The binder covered a stretch of β-sheet on a ZPR1-type zinc finger protein from Aeropyrum, with a largely hydrophobic helical patch at one end and an edge of strand and loop at the other. All structures and binding outcomes described here were computed, not measured.

Target: MGYTLNEQLTDITICPRCSAPSAIYRYSISSERSNEGVYVRIVYSMKCDICGYSESMRGSMPLSVAYKLRHLFIPRVKIALEKTYLLAEKLEKRA

Starting binder: HSKYEEILLRFAIGILRVILGRLALIIREIEKSDLSPEEKERRIRRVRRIMEFYKNQIREFRAILA

Predicted structure:
């Protein structure tokens, strides 16, 4: 077991298609353990309740890769990644 | 650059677009406020400088992806 990464953001922004203040975005990043190691899953979506515009993206990578590339995340997520990675490394050394 | 870097750059661009949209909403709120025209202009100018910083980041990330 170890420190679990779980960050979620949701809010409203201007829709890129209709400019109404009606696009709901969701961003989540989480970690999960597999037999090949700890992976980070990233999900982003946006949907406008007025015009129906939508977009989404999904991505996955090893925790170690996310840590190497942590500068590409927003500061809140970068900090959470650092904590998760360092704890995971610490627990691995005790085993 | 790796496929993981490309994935993260695309996510970063998406989030920056969201931030720009939220900053544009702040400008709309300032425009609707009771502030004097001079105070509105000062606050909107500050928000627009922040927006330009994020627009430059998007351009930089898109250039890396090209």
């Amino acid at each position: 077991m170890g420190y679990t990464l779980n960050e979620q953001l949701t809010d409203i922004t201007i829709c890129p298609r209709c400019s109404a203040p009606s696009a709901i975005y969701r961003y989540s990043i989480s970690s999960e353990r597999s037999n090949e190691g700890v992976y980070v899953r990233i999900v982003y979506s946006m949907k406008c309740d007025i015009c129906g515009y939508s977009e989404s993206m999904r991505g996955s990578m090893p925790l170690s890769v996310a840590y190497k590339l942590r500068h590409l995340f927003i500061p809140r997520v970068k900090i959470a990644l650092e904590k998760t990675y360092l704890l995971a490394e610490k627990l691995e050394k005790r085993a | 650059h790796s496929k993981y870097e490309e994935i993260l750059l695309r996510f970063a661009i998406g989030i920056l677009r969201v931030i720009l949209g939220r900053l544009a909403l702040i400008i709309r709120e300032i425009e609707k406020s009771d502030l004097s025209p001079e105070e509105k202009e000062r606050r909107i100018r500050r928000v627009r400088r922040i927006m330009e910083f994020y627009k430059n980041q998007i351009r930089e990330f898109r250039a890396i992806l090209a």

The binder's first helix made the contacts. Its Tyr4 and Leu8 lay around target Met61, Phe11 sat on the sheet, and Arg17 and Arg22 formed salt bridges with target Glu55 and Asp11, respectively. Each variant was compared with the parent, the best design up to that point.

G21A ranked far lower than the starting design. Binder Gly21 had only grazed target Thr13 and Ile14, and with alanine the complex could not be modelled confidently. The added methyl may have lacked room as this helix was seated.

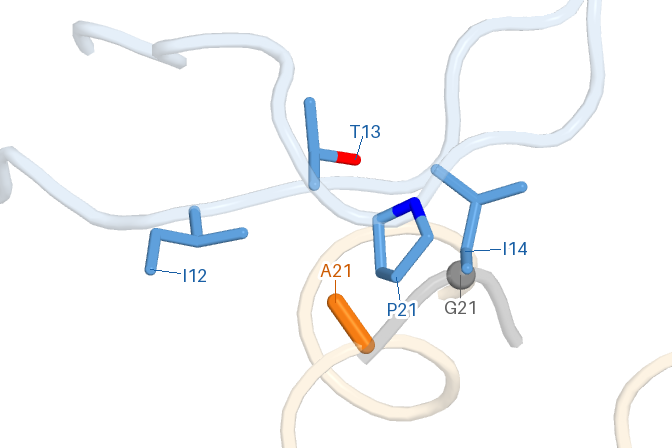
G21A near target Ile12, Thr13, Ile14 and Pro21, with the old side chain gray, the new one orange and target residues blue. Dashes in these pictures mark polar contacts in a single prediction; a bond that most other predictions lack is treated as absent in the text.

F11L, R22P and R28K together were predicted to be very harmful, leaving no reliable binding mode. Phe11 had covered the target sheet, Arg22 had paired with target Asp11, and Arg28 had hydrogen-bonded to the backbone of target Ser19. Proline in mid-helix is a plausible culprit, but was not isolated.

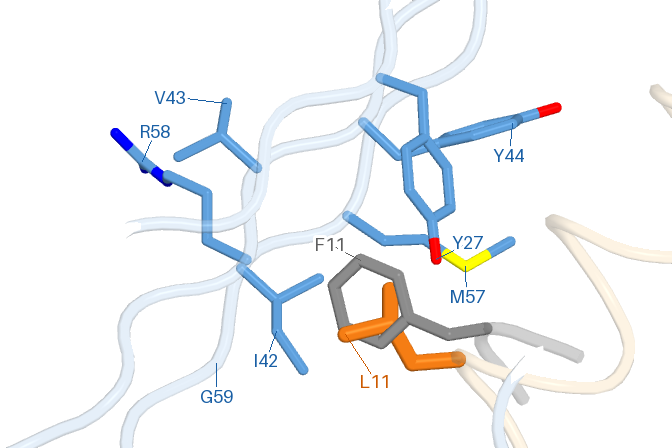
F11L beside target Ile42, Tyr44 and Met57.

The variant carrying E5Y, G21A and R22Q also ranked much worse. Glu5 had touched target Leu69, and glutamine could not keep Arg22's salt bridge. No dependable complex emerged, though G21A alone had been enough for that.

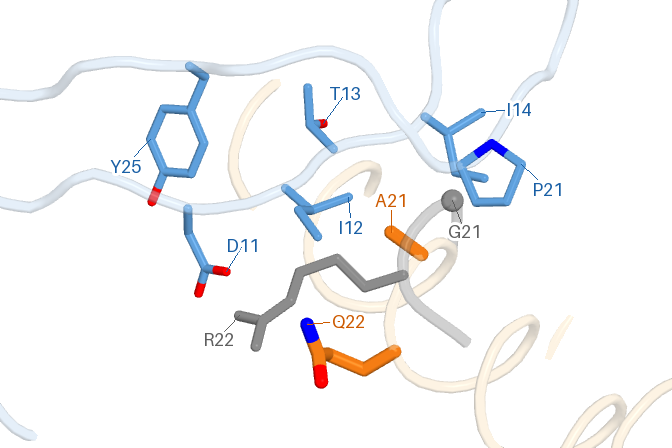
R22Q and G21A near target Asp11, Thr13 and Ile14.

E5R, L8F and A24K underperformed badly in silico, with the binder's placement uncertain. Leu8 had nestled among target Met61, Leu69, Leu72 and Phe73, where a rigid ring might fit poorly. The charge reversal beside target Leu69, or the lysine replacing an alanine that skimmed target Ile14, could also have contributed.

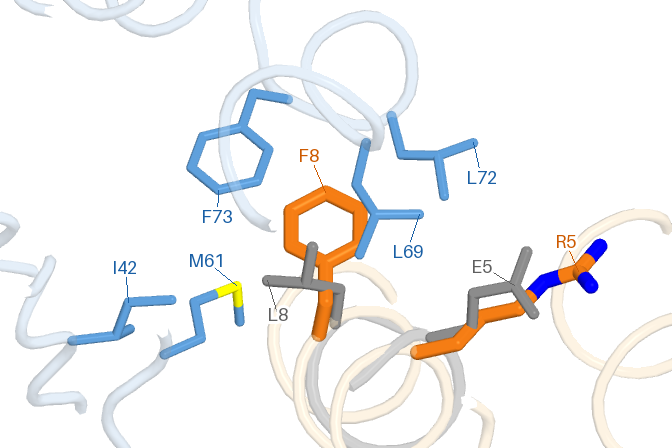
L8F and E5R near target Met61, Leu69, Leu72 and Phe73.

L8M, G14P and I15Q ranked far higher and became the parent. Met8 kept leucine's hydrophobic partners. Gly14 had hardly reached the target, whereas Pro14 rested against target Tyr25 and Tyr44, as proline rings often do with aromatics. Gln15 gave up isoleucine's packing against target Tyr27 and Tyr44, making only light contacts.

Elsewhere, binder Ile7 and Arg10 gained target Met61 and Met57, respectively, and a hydrogen bond to the backbone of target Thr13 passed from Arg22 to Arg17. The helix seemed to have reseated, although no single substitution could be credited.

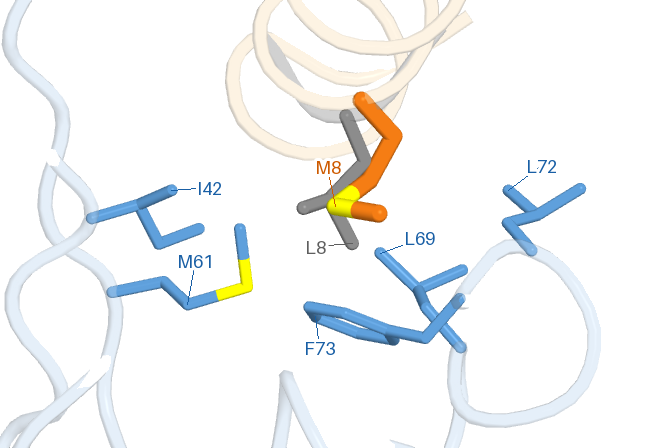
L8M among target Ile42, Met61, Leu69, Leu72 and Phe73.

Y4I, F11Y and P14M were predicted to be strongly harmful, and no trustworthy complex remained. They altered the ring against target Met61, Pro62 and Val65, the ring on the sheet, and the proline beside the target tyrosines, so the cause could not be separated.

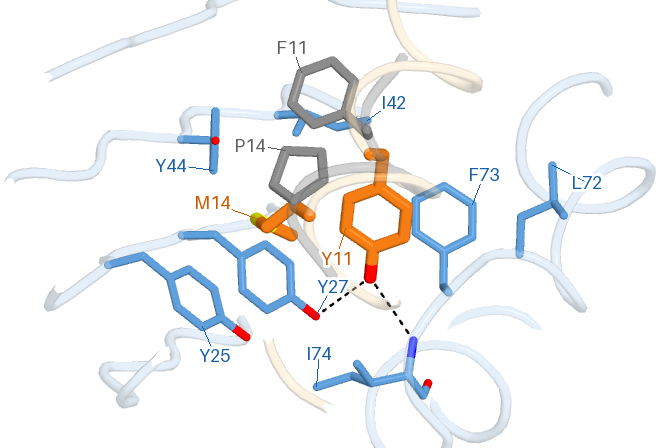
F11Y and P14M near target Tyr25, Tyr27, Ile42 and Tyr44.

R10V ranked lower. Both arginine and valine touched target Met57, so the contacts did not explain the loss. Valine's poorer fit to a helical backbone may have mattered.

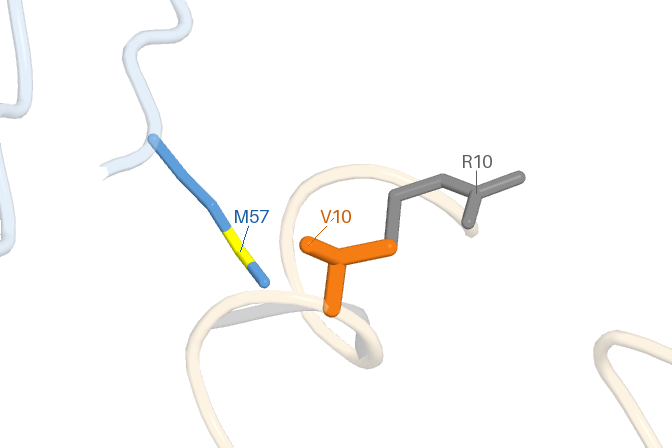
R10V beside target Met57.

G21A, now made in the Pro14-containing parent, outperformed it in silico and was carried forward. Glycine had merely brushed target Ile14 and Pro21; alanine fitted against both, plus Ile12 and Thr13. Binder Leu25 also reached target Ile12, although Arg17 and Val18 lost their hydrogen bonds to the target's Thr13 backbone. The same methyl had been very harmful in the starting design, suggesting that the intervening substitutions had made room for it.

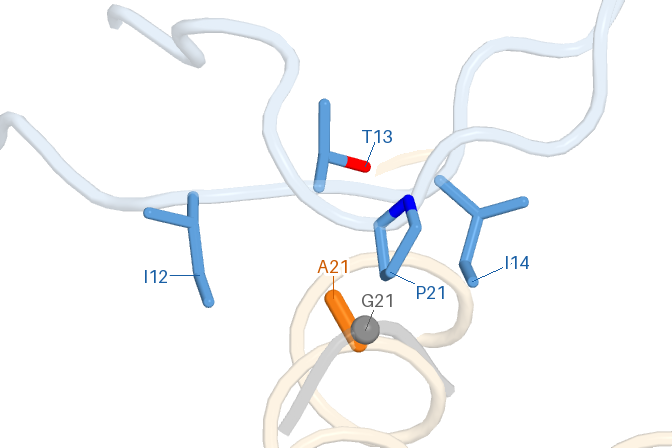
G21A against target Ile12, Thr13, Ile14 and Pro21.

R28G was predicted to be harmless, and the parent was kept. By now Arg28 only skimmed target Pro21, so glycine's lack of contact apparently cost little.

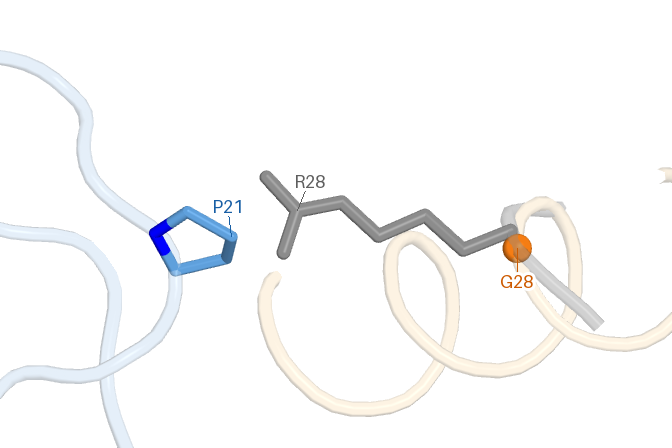
R28G near target Pro21.

Combining P14G, Q15A and R22Q ranked far worse, with no confidently placed binder. Pro14 had lain against target Tyr44, Gln15 against Ile74, and Arg22 had paired with Asp11. Restoring Gly14 alongside Ala21 may have recreated the earlier misfit, but the other substitutions confounded that reading.

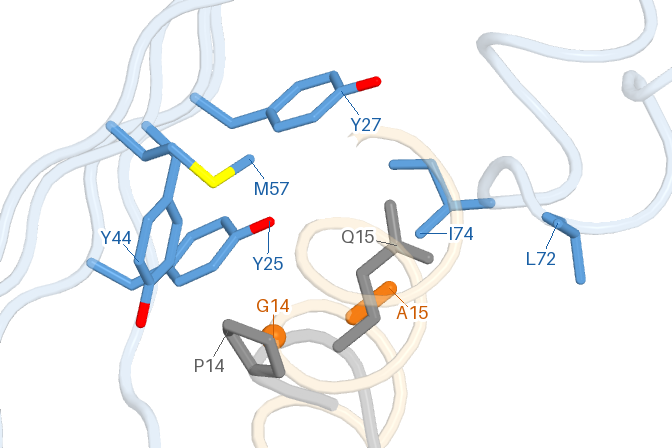
P14G and Q15A near target Tyr25, Tyr44 and Ile74.

F11M underperformed in silico. Phenylalanine had spanned target Ile42, Val43, Tyr44, Met57, Arg58 and Gly59; methionine retained only Ile42, Met57 and Arg58, while binder Ile7 picked up Gly59. A broad, flat ring probably covered this sheet better than a narrow, flexible chain.

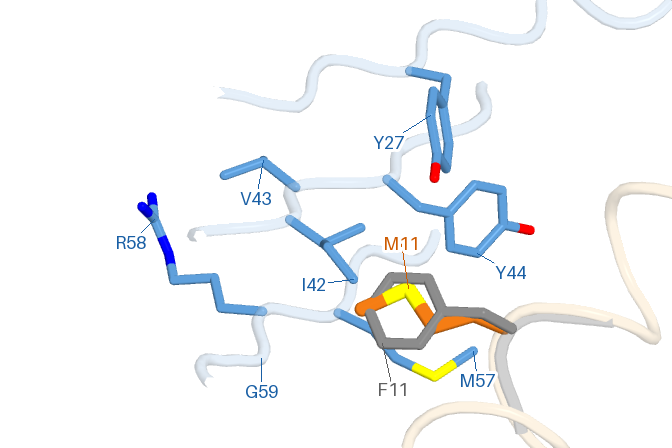
F11M over target Ile42, Val43, Tyr44, Met57, Arg58 and Gly59.

With R22N the ranking was essentially unchanged, so Arg22 stayed. Asparagine replaced the salt bridge to target Asp11 with a hydrogen bond and touched target Ile12. A neutral polar partner therefore seemed sufficient.

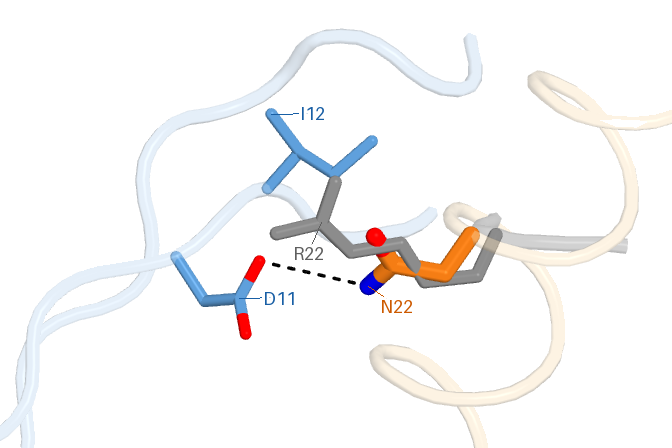
R22N beside target Asp11 and Ile12.

E5V, R17V and A21L ranked much lower and yielded no credible complex. Glu5 had been marginal, but valine could not reproduce Arg17's salt bridge to target Glu55. Leucine may also have overfilled the space alanine occupied beside target Thr13 and Ile14.

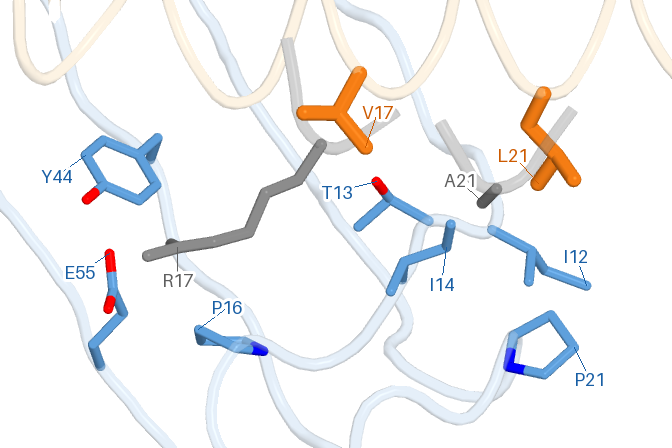
A21L and R17V near target Thr13, Ile14, Pro16 and Glu55.

E5D made no appreciable difference in silico and was not adopted. Either acid just grazed target Leu69, consistent with a peripheral position.

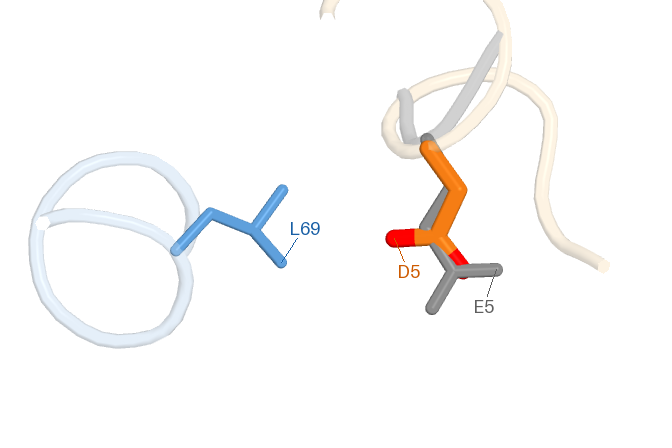
E5D near target Leu69.

L23Y, E29A and I50E together ranked level with the parent, which was retained. None of these positions, including 50 on the second helix, held a steady target contact before or after. Binder Val18 gained target Thr13 and Leu25 lost target Ile12, with no evident net effect.

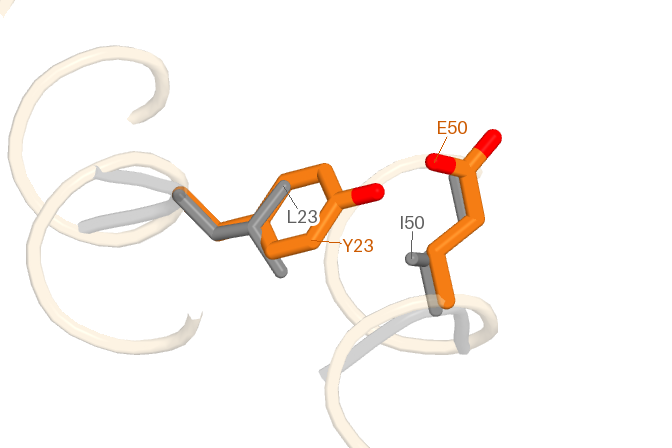
L23Y and I50E, with no target residue close enough to be drawn.

Y4M, F11V and R17H were predicted to be severely harmful, leaving the binding mode unresolved. They removed the aromatic rings beside target Met61 and on the sheet, along with the arginine paired with target Glu55. Valine plausibly covered too little sheet, but was not tested alone.

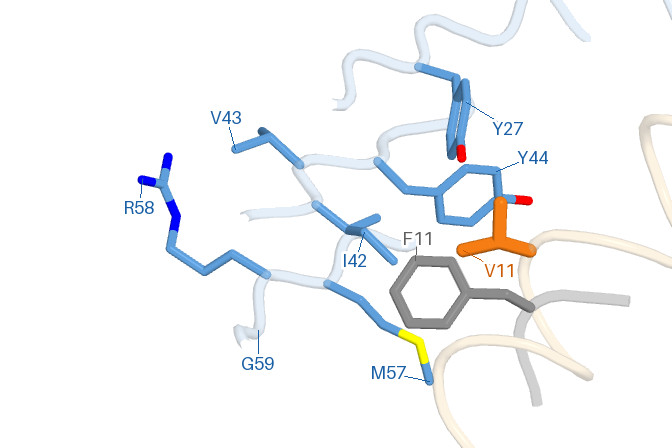
F11V over target Ile42, Tyr44 and Met57.

Y4Q ranked worse. Tyrosine had lain across target Met61, Pro62 and Val65, whereas glutamine reached only Val65. Binder Ile7 also lost target Met61, and Phe11 lost target Val43, suggesting that the ring helped seat this end of the helix.

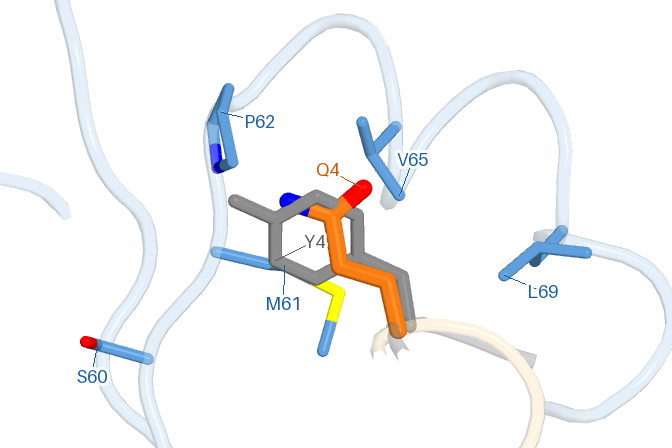
Y4Q near target Met61, Pro62 and Val65.

M8E, F11L and L25E underperformed by a wide margin in silico. Glu8 kept methionine's neighbours, but placing a carboxylate among hydrophobic side chains was probably costly. Leu11 held only target Ile42, Tyr44 and Met57, and Glu25 lost leucine's contact with target Ile12. New hydrogen bonds from binder Gln15 and Val18 to the target backbone evidently did not compensate.

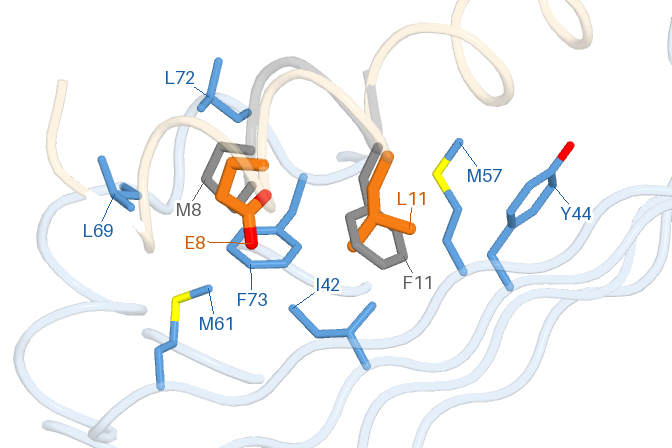
F11L and M8E near target Ile42, Tyr44, Met61, Leu69 and Phe73.

The best design overall carried L8M, G14P, I15Q and G21A. It ranked far higher than the start, with a confidently predicted interface.

Final binder: HSKYEEIMLRFAIPQLRVILARLALIIREIEKSDLSPEEKERRIRRVRRIMEFYKNQIREFRAILA

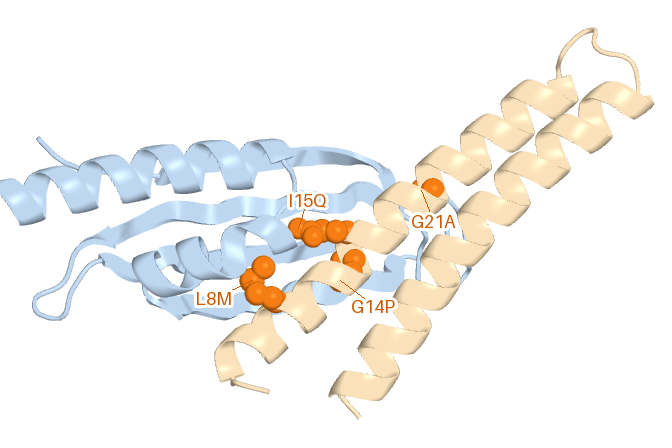
The final complex, with the target pale blue, the binder pale orange and side chains differing from the start as orange spheres.

For this target, the predictions favored a helix with tyrosine at position 4 over target Met61, Pro62 and Val65, methionine at 8 in the adjoining hydrophobic patch, and phenylalanine at 11 across the sheet. Pro14 against target Tyr44 and Gln15 beside Ile74 were favored as a set with Met8. Alanine at 21 suited the target's Ile12 to Ile14 edge, but only once that set was present.

Arginine was preferred to valine at binder position 10. Arg17 paired with target Glu55, though it was never tested alone, and either arginine or asparagine at 22 served target Asp11. Positions 5, 23, 28, 29 and 50 showed some tolerance. The predictions argued most clearly against giving up the rings at 4 and 11 and, on the weaker evidence of combined substitutions, against charge at 8, bulk at 21 and proline at 22.